How does a binder grip a helical surface that mixes charged, polar and greasy side chains? Burying a nonpolar patch releases water, but a buried polar group needs a new partner, and an exposed strand offers backbone hydrogen bonds only to a chain aligned with it. This site on large ribosomal subunit protein uL22, from a Chloroflexota bacterium, poses all three problems.

Target sequence: MATVAESHLVKASAIRVPGSAHKKRLIANLVRGKKANDAMVTLKFMPQAAAKDVAKVVATAIANAENNFGMNGDDLFIKSIMINDAPALKRRRFASRGRSVLRLKRYSHIHVVVTEQEGKVA

Starting nanobody: QVQLVESGGGLVQPGGSLRLSCVDSRSSFSDYIKNWYRQAPGKERELVAALADDYPIDYADSVKGRFTISRDNAKNTVYLQMRDLKPEDTAVYYCNLRDVWTLRYSPWGQGTQVTVSS

In silico complex, binder last:
């Protein structure tokens, strides 16, 4: 049974994750193209909340590759991470002196693709 | 010792709907992914859907648009809402937690049987 849409490409996506796309793109830029396990180590020790969100999606892509396609997680690289803006939610926040201020609660999408590069390491 | 207990399976006709439930005592920590897997006779176990805290991360291509994973925080319960069921959805369905960092799974439960036949 062909369960792979593209040969050797495995993806995972998180939709409408709280937080701005900008913060997540900073994190994505640090790990794009890296070996997936090295990226997970980098993300684990980052203090930013966005790093944990990115880590969850990368970890899911690794699990998909191992469980659905029989790949070795140690041979995976982050082919792409794309962070897209999602519609924001308007929130009313009461600031000072009885005045309310509209604030935007931002959401974004995280799309991760992992792949085995040439030659699995035994 | 934590044990996830699946329920809600049964026999349904093609096109029918079921909602599977799984009690999840660890759902409050962001370090765990909540998963539904399924295993048809003679096939390997496959991921059906994965849920982080408040957002789904993944759906198998064969179930996109038909299945929805969700959580009820008040009941510590993870749900899999299945709609437009097809004979190829026939399987034992399992609920599981996976640690984000170690990738290790919680112990597998007994699962719940879903059978789709006319």
């Amino acid at each position: 049974m062909a369960t792979v849409a593209e040969s050797h490409l495995v993806k995972a996506s998180a939709i409408r994750v709280p937080g701005s796309a900008h913060k997540k793109r900073l994190i994505a830029n640090l790990v794009r193209g890296k070996k997936a396990n090295d990226a997970m180590v980098t993300l684990k020790f980052m203090p930013q909340a966005a790093a944990k969100d990115v880590a969850k999606v990368v970890a899911t892509a690794i699990a998909n590759a191992e469980n659905n396609f029989g790949m070795n997680g140690d041979d995976l690289f982050i082919k792409s991470i794309m962070i897209n803006d999602a519609p924001a939610l308007k929130r009313r926040r009461f600031a000072s002196r009885g005045r309310s201020v509209l604030r935007l609660k931002r959401y974004s999408h995280i799309h991760v693709v992992v792949t085995e590069q040439e030659g699995k390491v035994a | 010792q934590v044990q996830l207990v699946e329920s809600g399976g049964g026999l349904v006709q093609p096109g029918g709907s079921l909602r599977l439930s799984c009690v999840d005592s660890r759902s409050s920590f962001s370090d765990y992914i909540k998963n539904w897997y399924r295993q048809a006779p003679g096939k390997e176990r496959e991921l059906v859907a994965a849920l982080a805290d408040d957002y789904p991360i993944d759906y198998a291509d064969s179930v996109k648009g038909r299945f929805t994973i969700s959580r009820d925080n008040a009941k510590n319960t993870v749900y899999l809402q299945m709609r437009d069921l097809k004979p190829e959805d026939t399987a034992v369905y399992y609920c599981n937690l996976r640690d984000v960092w170690t990738l290790r799974y919680s112990p597998w439960g007994q699962g719940t049987q879903v059978t789709v036949s006319s």

Every structure and outcome here reflects how a structure prediction model sees the interface, and none is a laboratory measurement. Residues are numbered sequentially along each chain, without an antibody numbering scheme. Each step is compared with the baseline, the best design so far.

## Step 1: Positions 57 and 103

Leucine in place of the binder's Ile57 (CDR2), with tyrosine in place of Leu103 (CDR3), ranks worse. Ile57 pairs its backbone with target Ser13 and rests on target Lys56, Val57 and Thr60, linking strand to helix. Leucine trades all this for contact with target Ala14. Tyr103 leaves target Ala59 for Met40, Ile62 and a hydrogen bond to Asn37. The lost link may outweigh these gains, though neither substitution is tested alone.

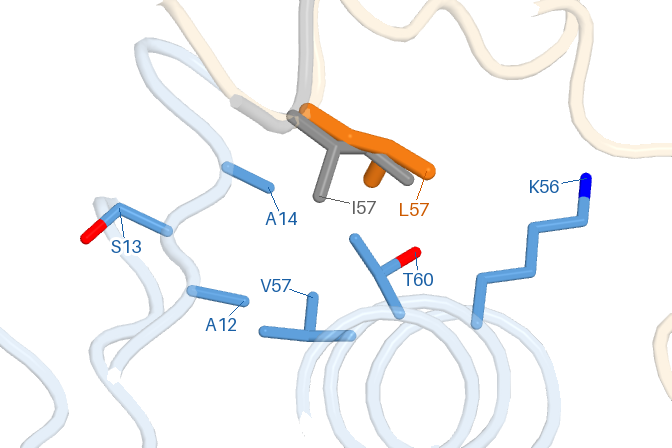
Leucine in place of Ile57 near target Ser13, Ala14, Val57 and Thr60, with the old side chain gray, the new one orange and target residues blue. Dashes in these pictures mark polar contacts in a single prediction; the text counts only contacts that most of the models share.

## Step 2: Position 101

Glutamine in place of Trp101 in the binder's CDR3 is computed to be strongly unfavorable. The indole lies against target Met40, Leu43, Lys44 and Ala55, a largely nonpolar patch. With glutamine, the model cannot place the binder reliably. A smaller, polar side chain probably cannot cover this surface, which marks the tryptophan as a likely anchor.

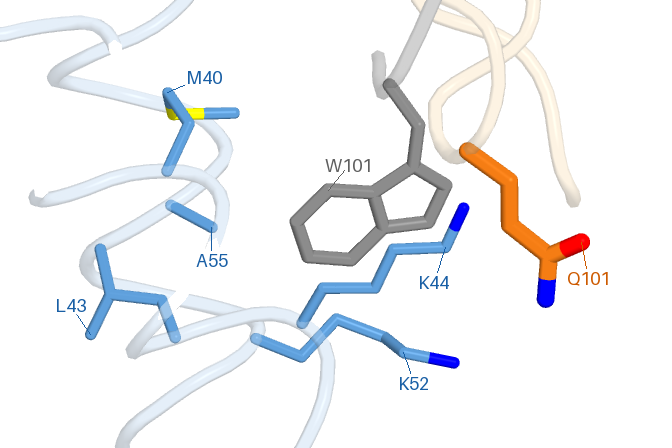
Glutamine in place of Trp101, laid onto the earlier pose beside target Met40, Leu43, Lys44 and Ala55.

## Step 3: Positions 53 and 100

With prolines in place of the binder's Asp53 (CDR2) and Val100 (CDR3), the design ranks far worse. Both original residues meet target Lys56, the aspartate through a salt bridge and the valine through packing. No dependable binding geometry remains. Proline restricts the backbone and lacks an amide hydrogen, so either loop could be distorted.

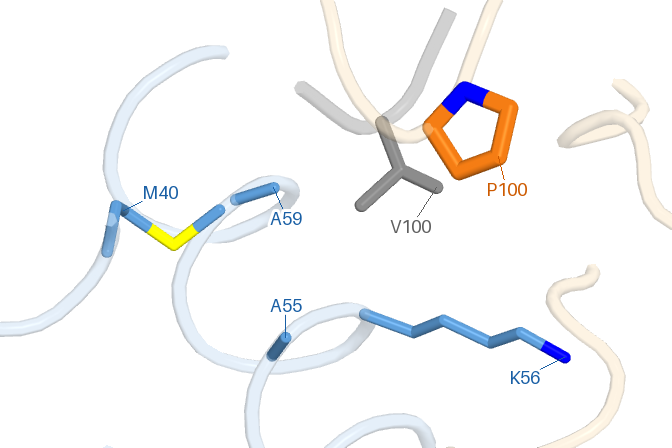
Proline in place of Val100, overlaid on the earlier pose near target Ala55, Lys56 and Ala59.

## Step 4: Positions 56 and 58

Glutamate in place of Pro56 and asparagine in place of Asp58, both in the binder's CDR2, are together computed to be favorable. Position 56 only grazes target Ser13, Ala14 and Ile15, before and after. Asn58 keeps the hydrogen bond to target Asn64 and adds packing on Thr60, while binder Asp53 loses its salt bridge. A neutral amide may be easier to bury, or removing proline may help the backbone. Both substitutions enter the baseline.

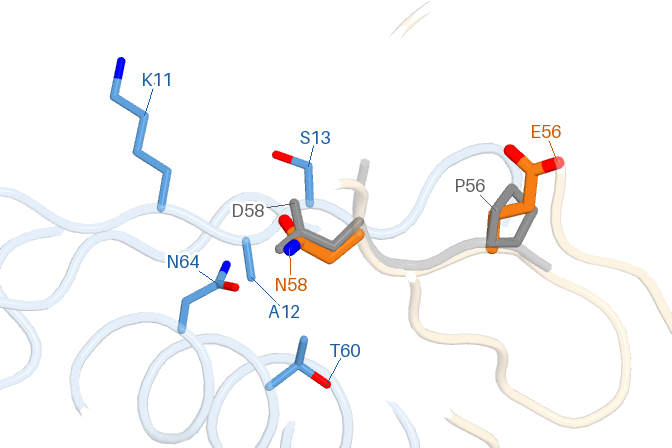
Asparagine in place of Asp58 and glutamate in place of Pro56, with target Ser13, Thr60 and Asn64.

## Step 5: Positions 98 and 103

In the binder's CDR3, isoleucine in place of Arg98 plus valine in place of Leu103 ranks worse. In this baseline, Arg98 touches target Ala63 and forms a salt bridge with Glu66. Isoleucine preserves only the nonpolar contact. Position 103 shifts from target Ala59 to Ile62, and binder Asp31 loses its salt bridge to target Lys52. Leaving Glu66 without its partner plausibly contributes.

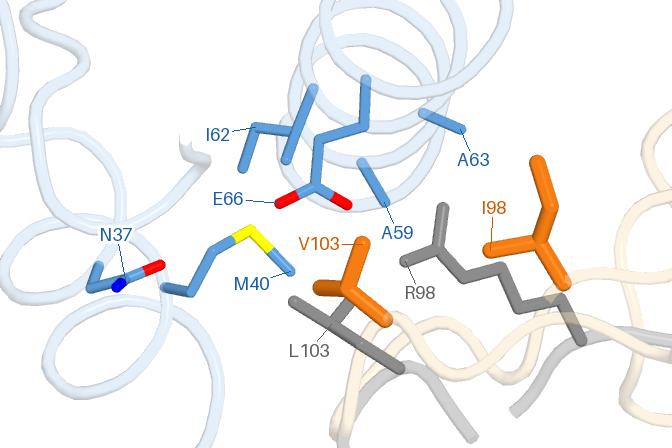
Valine in place of Leu103 and isoleucine in place of Arg98, near target Ala59, Ile62, Ala63 and Glu66.

## Step 6: Positions 55 and 57

Histidine in place of the binder's Tyr55, with leucine in place of Ile57, is computed to be unfavorable. Tyr55, in CDR2, covers target Ala14 and Val17 and hydrogen-bonds to target Asp53. The shorter histidine touches Val17 and Pro18 but misses that bond. Leu57 keeps the backbone pairing this time, yet again loses target Val57. Binder Asn58 also releases target Asn64, suggesting a poorer fit along the loop.

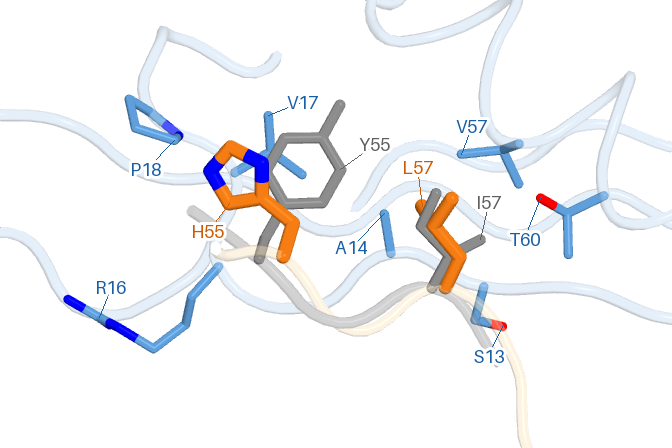
Leucine in place of Ile57 and histidine in place of Tyr55, with target Ala14, Val17, Pro18 and Val57.

## Step 7: Position 58

Tyrosine in place of the binder's Asn58 ranks better. It retains the packing on target Thr60 and the hydrogen bond to Asn64, while also lying against Asn64 and hydrogen-bonding to Asn68. A ring tipped with a hydroxyl seems to suit this polar helix face, covering surface while still supplying a polar partner. Tyr58 joins the baseline.

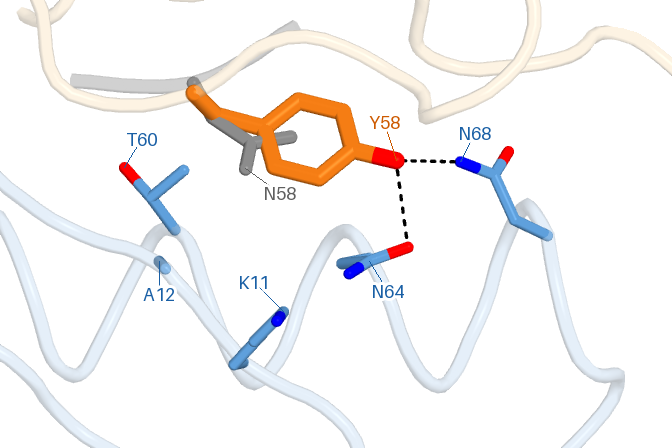
Tyrosine in place of Asn58 beside target Thr60, Asn64 and Asn68.

## Step 8: Positions 33 and 56

The pair of threonine in place of the binder's Ile33 (CDR1) and valine in place of Glu56 is computed to be favorable. Position 33 still leans on target Lys56, and binder position 56 keeps the backbone hydrogen bond it has by now formed with target Ile15. The unchanged contacts do not explain the gain, although valine's preference for extended backbones might help. Both are carried forward.

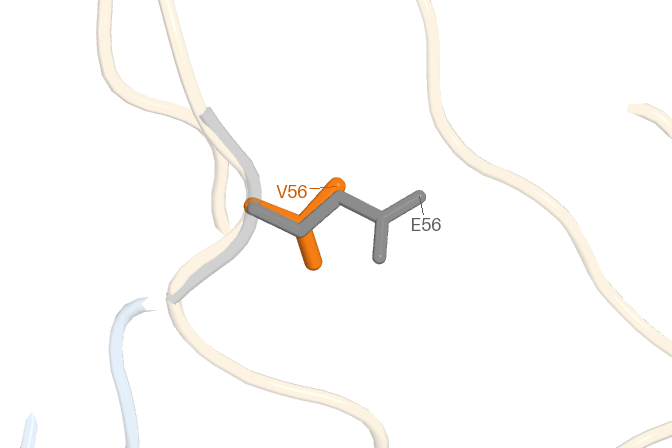
Valine in place of Glu56, with no target residue close enough to be drawn.

## Step 9: Position 58

Aspartate in place of the binder's Tyr58 ranks far worse. It still hydrogen-bonds to target Asn64 and picks up contacts with Ala12 and the Ser13 backbone. However, it gives up the ring's packing on Thr60 and Asn64 and the bond to Asn68. Framework Leu47 also lifts off target Ala63 and Asn64. Covering the helix appears to matter more than gaining these strand contacts.

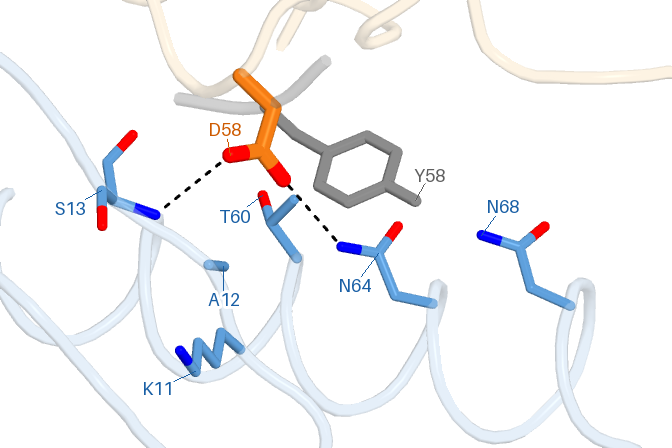
Aspartate in place of Tyr58, with target Ala12, Ser13, Thr60, Asn64 and Asn68.

## Step 10: Positions 31 and 52

Phenylalanine in place of the binder's Asp31 (CDR1), combined with glutamate in place of Ala52 (CDR2), is computed to be highly unfavorable. Asp31 pairs with target Lys52, while Ala52 just brushes target Lys56. The variant's placement is too uncertain to read contacts from. Glutamate may not fit where a methyl group sat, but the pair leaves the cause open.

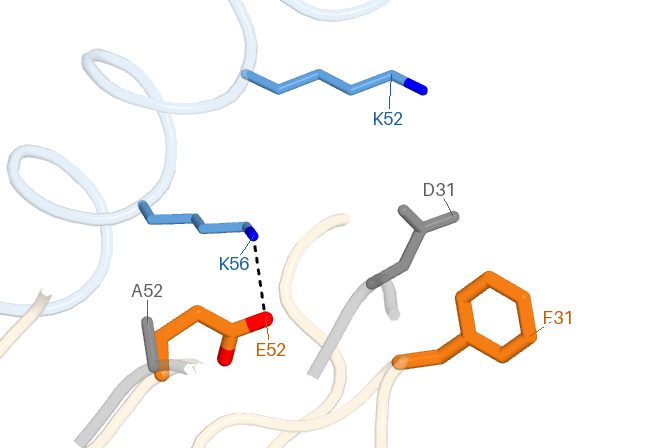
Glutamate in place of Ala52 and phenylalanine in place of Asp31, near target Lys52 and Lys56.

## Step 11: Positions 57 and 98

The design ranks far worse with tyrosine in place of the binder's Ile57 and tryptophan in place of Arg98. No trustworthy arrangement of the complex emerges. Tyrosine may crowd the space that isoleucine fills beside target Val57 and Thr60, and tryptophan offers no charge to Glu66. Either could be responsible.

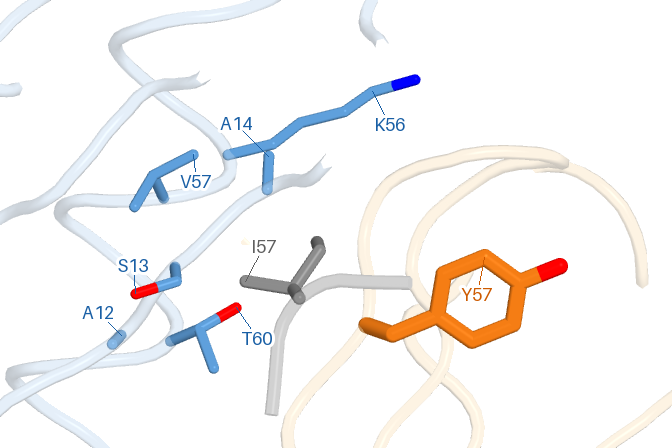
Tyrosine in place of Ile57 among target Ser13, Lys56, Val57 and Thr60.

## Step 12: Position 31

Tyrosine in place of the binder's Asp31 ranks about the same, and the baseline stands. The salt bridge to target Lys52 disappears, and the ring only skims target Lys56. That ion pair therefore seems dispensable, perhaps because water competes for it. This also shifts suspicion in step 10 toward Glu52, without proving the case.

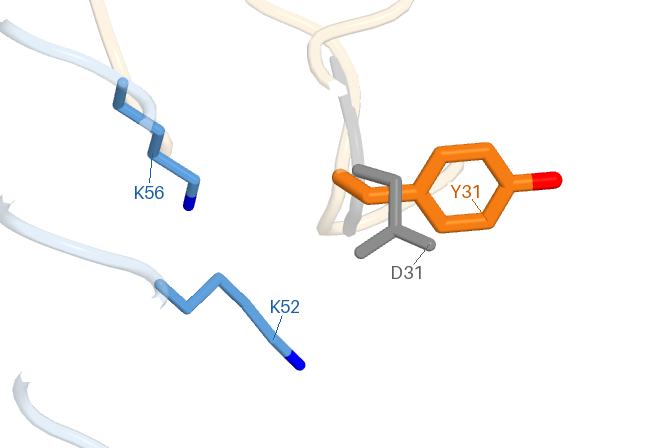
Tyrosine in place of Asp31 near target Lys52 and Lys56.

## Step 13: Positions 31 and 32

Glutamate in place of Asp31 and phenylalanine in place of Tyr32, both in the binder's CDR1, are computed to be roughly neutral. The longer acid still pairs with target Lys52, and either ring at position 32 makes only glancing contact with target Lys56. This edge appears tolerant of conservative changes. Neither is kept.

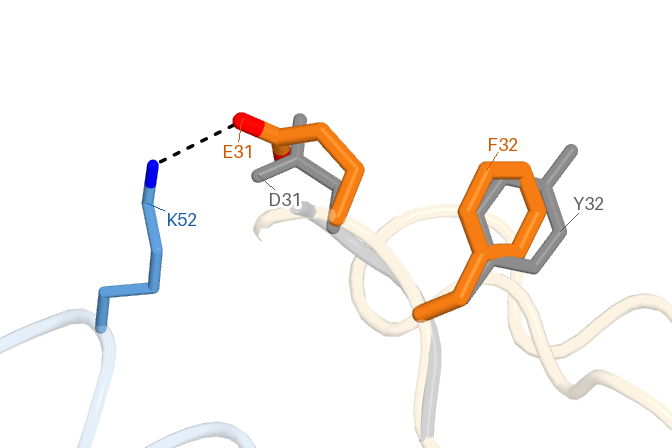
Glutamate in place of Asp31 and phenylalanine in place of Tyr32, with target Lys52.

## Step 14: Position 55

Tryptophan in place of the binder's Tyr55 ranks worse. The indole still covers target Ala14, Val17 and Asp53 and adds Lys56, but loses Pro18 and the hydrogen bond to Asp53. Binder Tyr58 also slips off target Thr60. Although the binder's own Asp53 regains its salt bridge to target Lys56, tyrosine's shape and hydroxyl seem to be worth more.

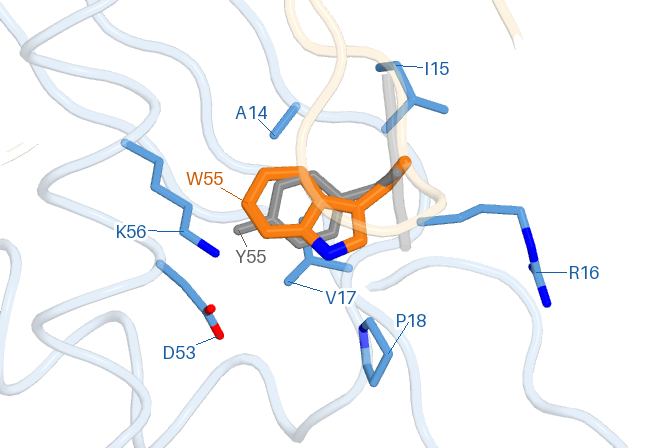
Tryptophan in place of Tyr55 beside target Ala14, Val17, Pro18, Asp53 and Lys56.

## Step 15: Positions 54 and 55

Phenylalanine in place of the binder's Asp54, with leucine in place of Tyr55, is computed to be very unfavorable. Asp54 scarcely reaches target Pro18, and phenylalanine finds no lasting partner. Leu55 keeps only target Val17, and binder Val56 loses its backbone bond to Ile15. Added hydrophobicity probably helps little when it covers less of the target.

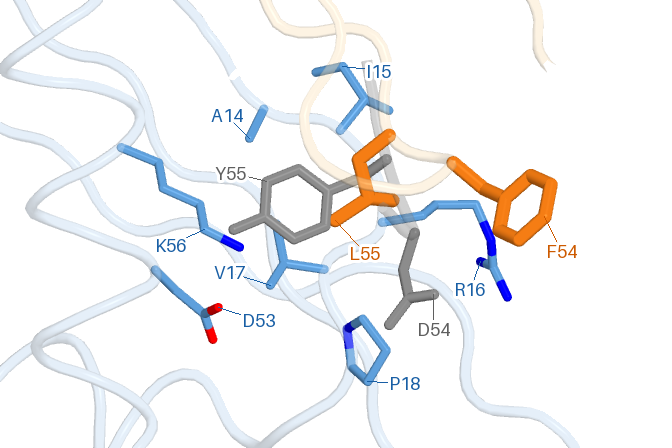
Leucine in place of Tyr55 and phenylalanine in place of Asp54, near target Val17, Pro18 and Asp53.

## Step 16: Positions 55 and 100

Methionine in place of the binder's Tyr55, alongside histidine in place of Val100, ranks far worse. Methionine touches target Ala14, Val17 and Lys56 but, like every replacement at this position, lacks the hydrogen bond to target Asp53. His100 keeps Lys56 while losing target Ala55. Several CDR1 contacts vanish too, so the cost may be spread across loops.

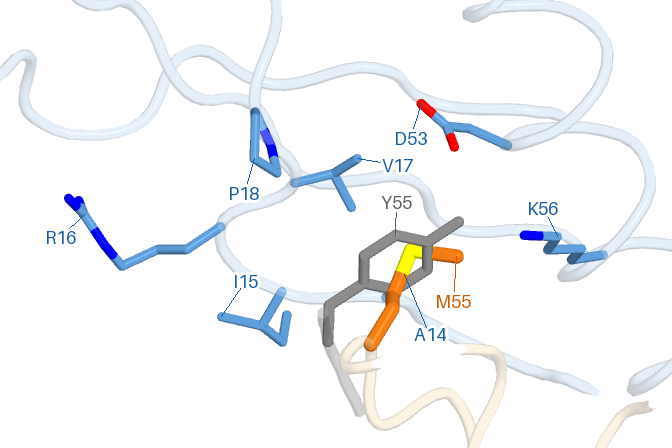
Methionine in place of Tyr55 with target Ala14, Val17, Asp53 and Lys56.

## Step 17: Positions 33 and 98

Together, valine in place of the binder's Thr33 and glutamate in place of Arg98 are computed to be strongly unfavorable. The model no longer settles on a credible complex. Valine resembles threonine in shape and might still meet target Lys56, whereas glutamate reverses the charge facing Glu66. Repulsion is the likelier cause, though it is not isolated.

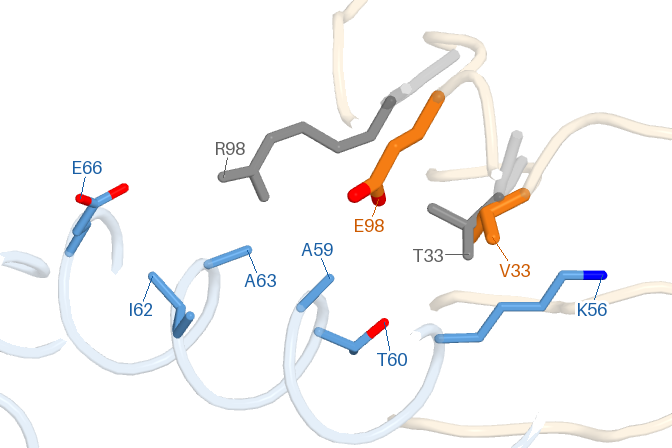
Glutamate in place of Arg98 and valine in place of Thr33, laid onto the earlier pose near target Lys56 and Glu66.

## The resulting design

The best design is the baseline from step 8. It ranks far better than the start, and its interface is predicted with confidence. It carries threonine in place of Ile33, valine in place of Pro56 and tyrosine in place of Asp58.

Final nanobody: QVQLVESGGGLVQPGGSLRLSCVDSRSSFSDYTKNWYRQAPGKERELVAALADDYVIYYADSVKGRFTISRDNAKNTVYLQMRDLKPEDTAVYYCNLRDVWTLRYSPWGQGTQVTVSS

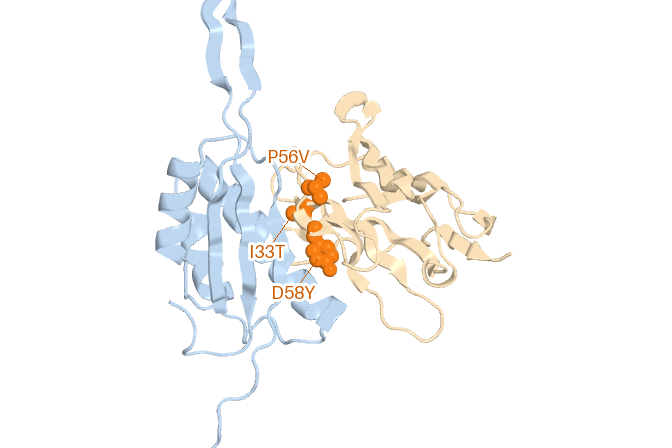
The final complex, with the target pale blue, the binder pale orange and side chains that differ from the start as orange spheres.

## What this target asks of a binder

The predictions favor three aromatic binder residues, each supported by a single substitution. Trp101 covers the patch around target Met40 and Leu43. Tyr55 rests on target Ala14, Val17 and Pro18 while hydrogen-bonding to Asp53. Tyr58 lies along target Thr60 and Asn64 and reaches Asn68.

Between the tyrosines, the predictions favor beta-branched Val56 and Ile57, whose backbones pair with target Ile15 and Ser13. They also favor a positive Arg98 opposite target Glu66, and compact Thr33 and Val100 against target Lys56. Evidence for these comes only from paired substitutions. Binder position 31 is more permissive.

The computed results argue against a small polar residue at binder position 101, an acid at 58 or replacing Tyr55, even with a larger ring. More tentatively, they discourage prolines at 53 and 100, glutamate at 52, leucine or tyrosine at 57, and removing or reversing the charge at 98.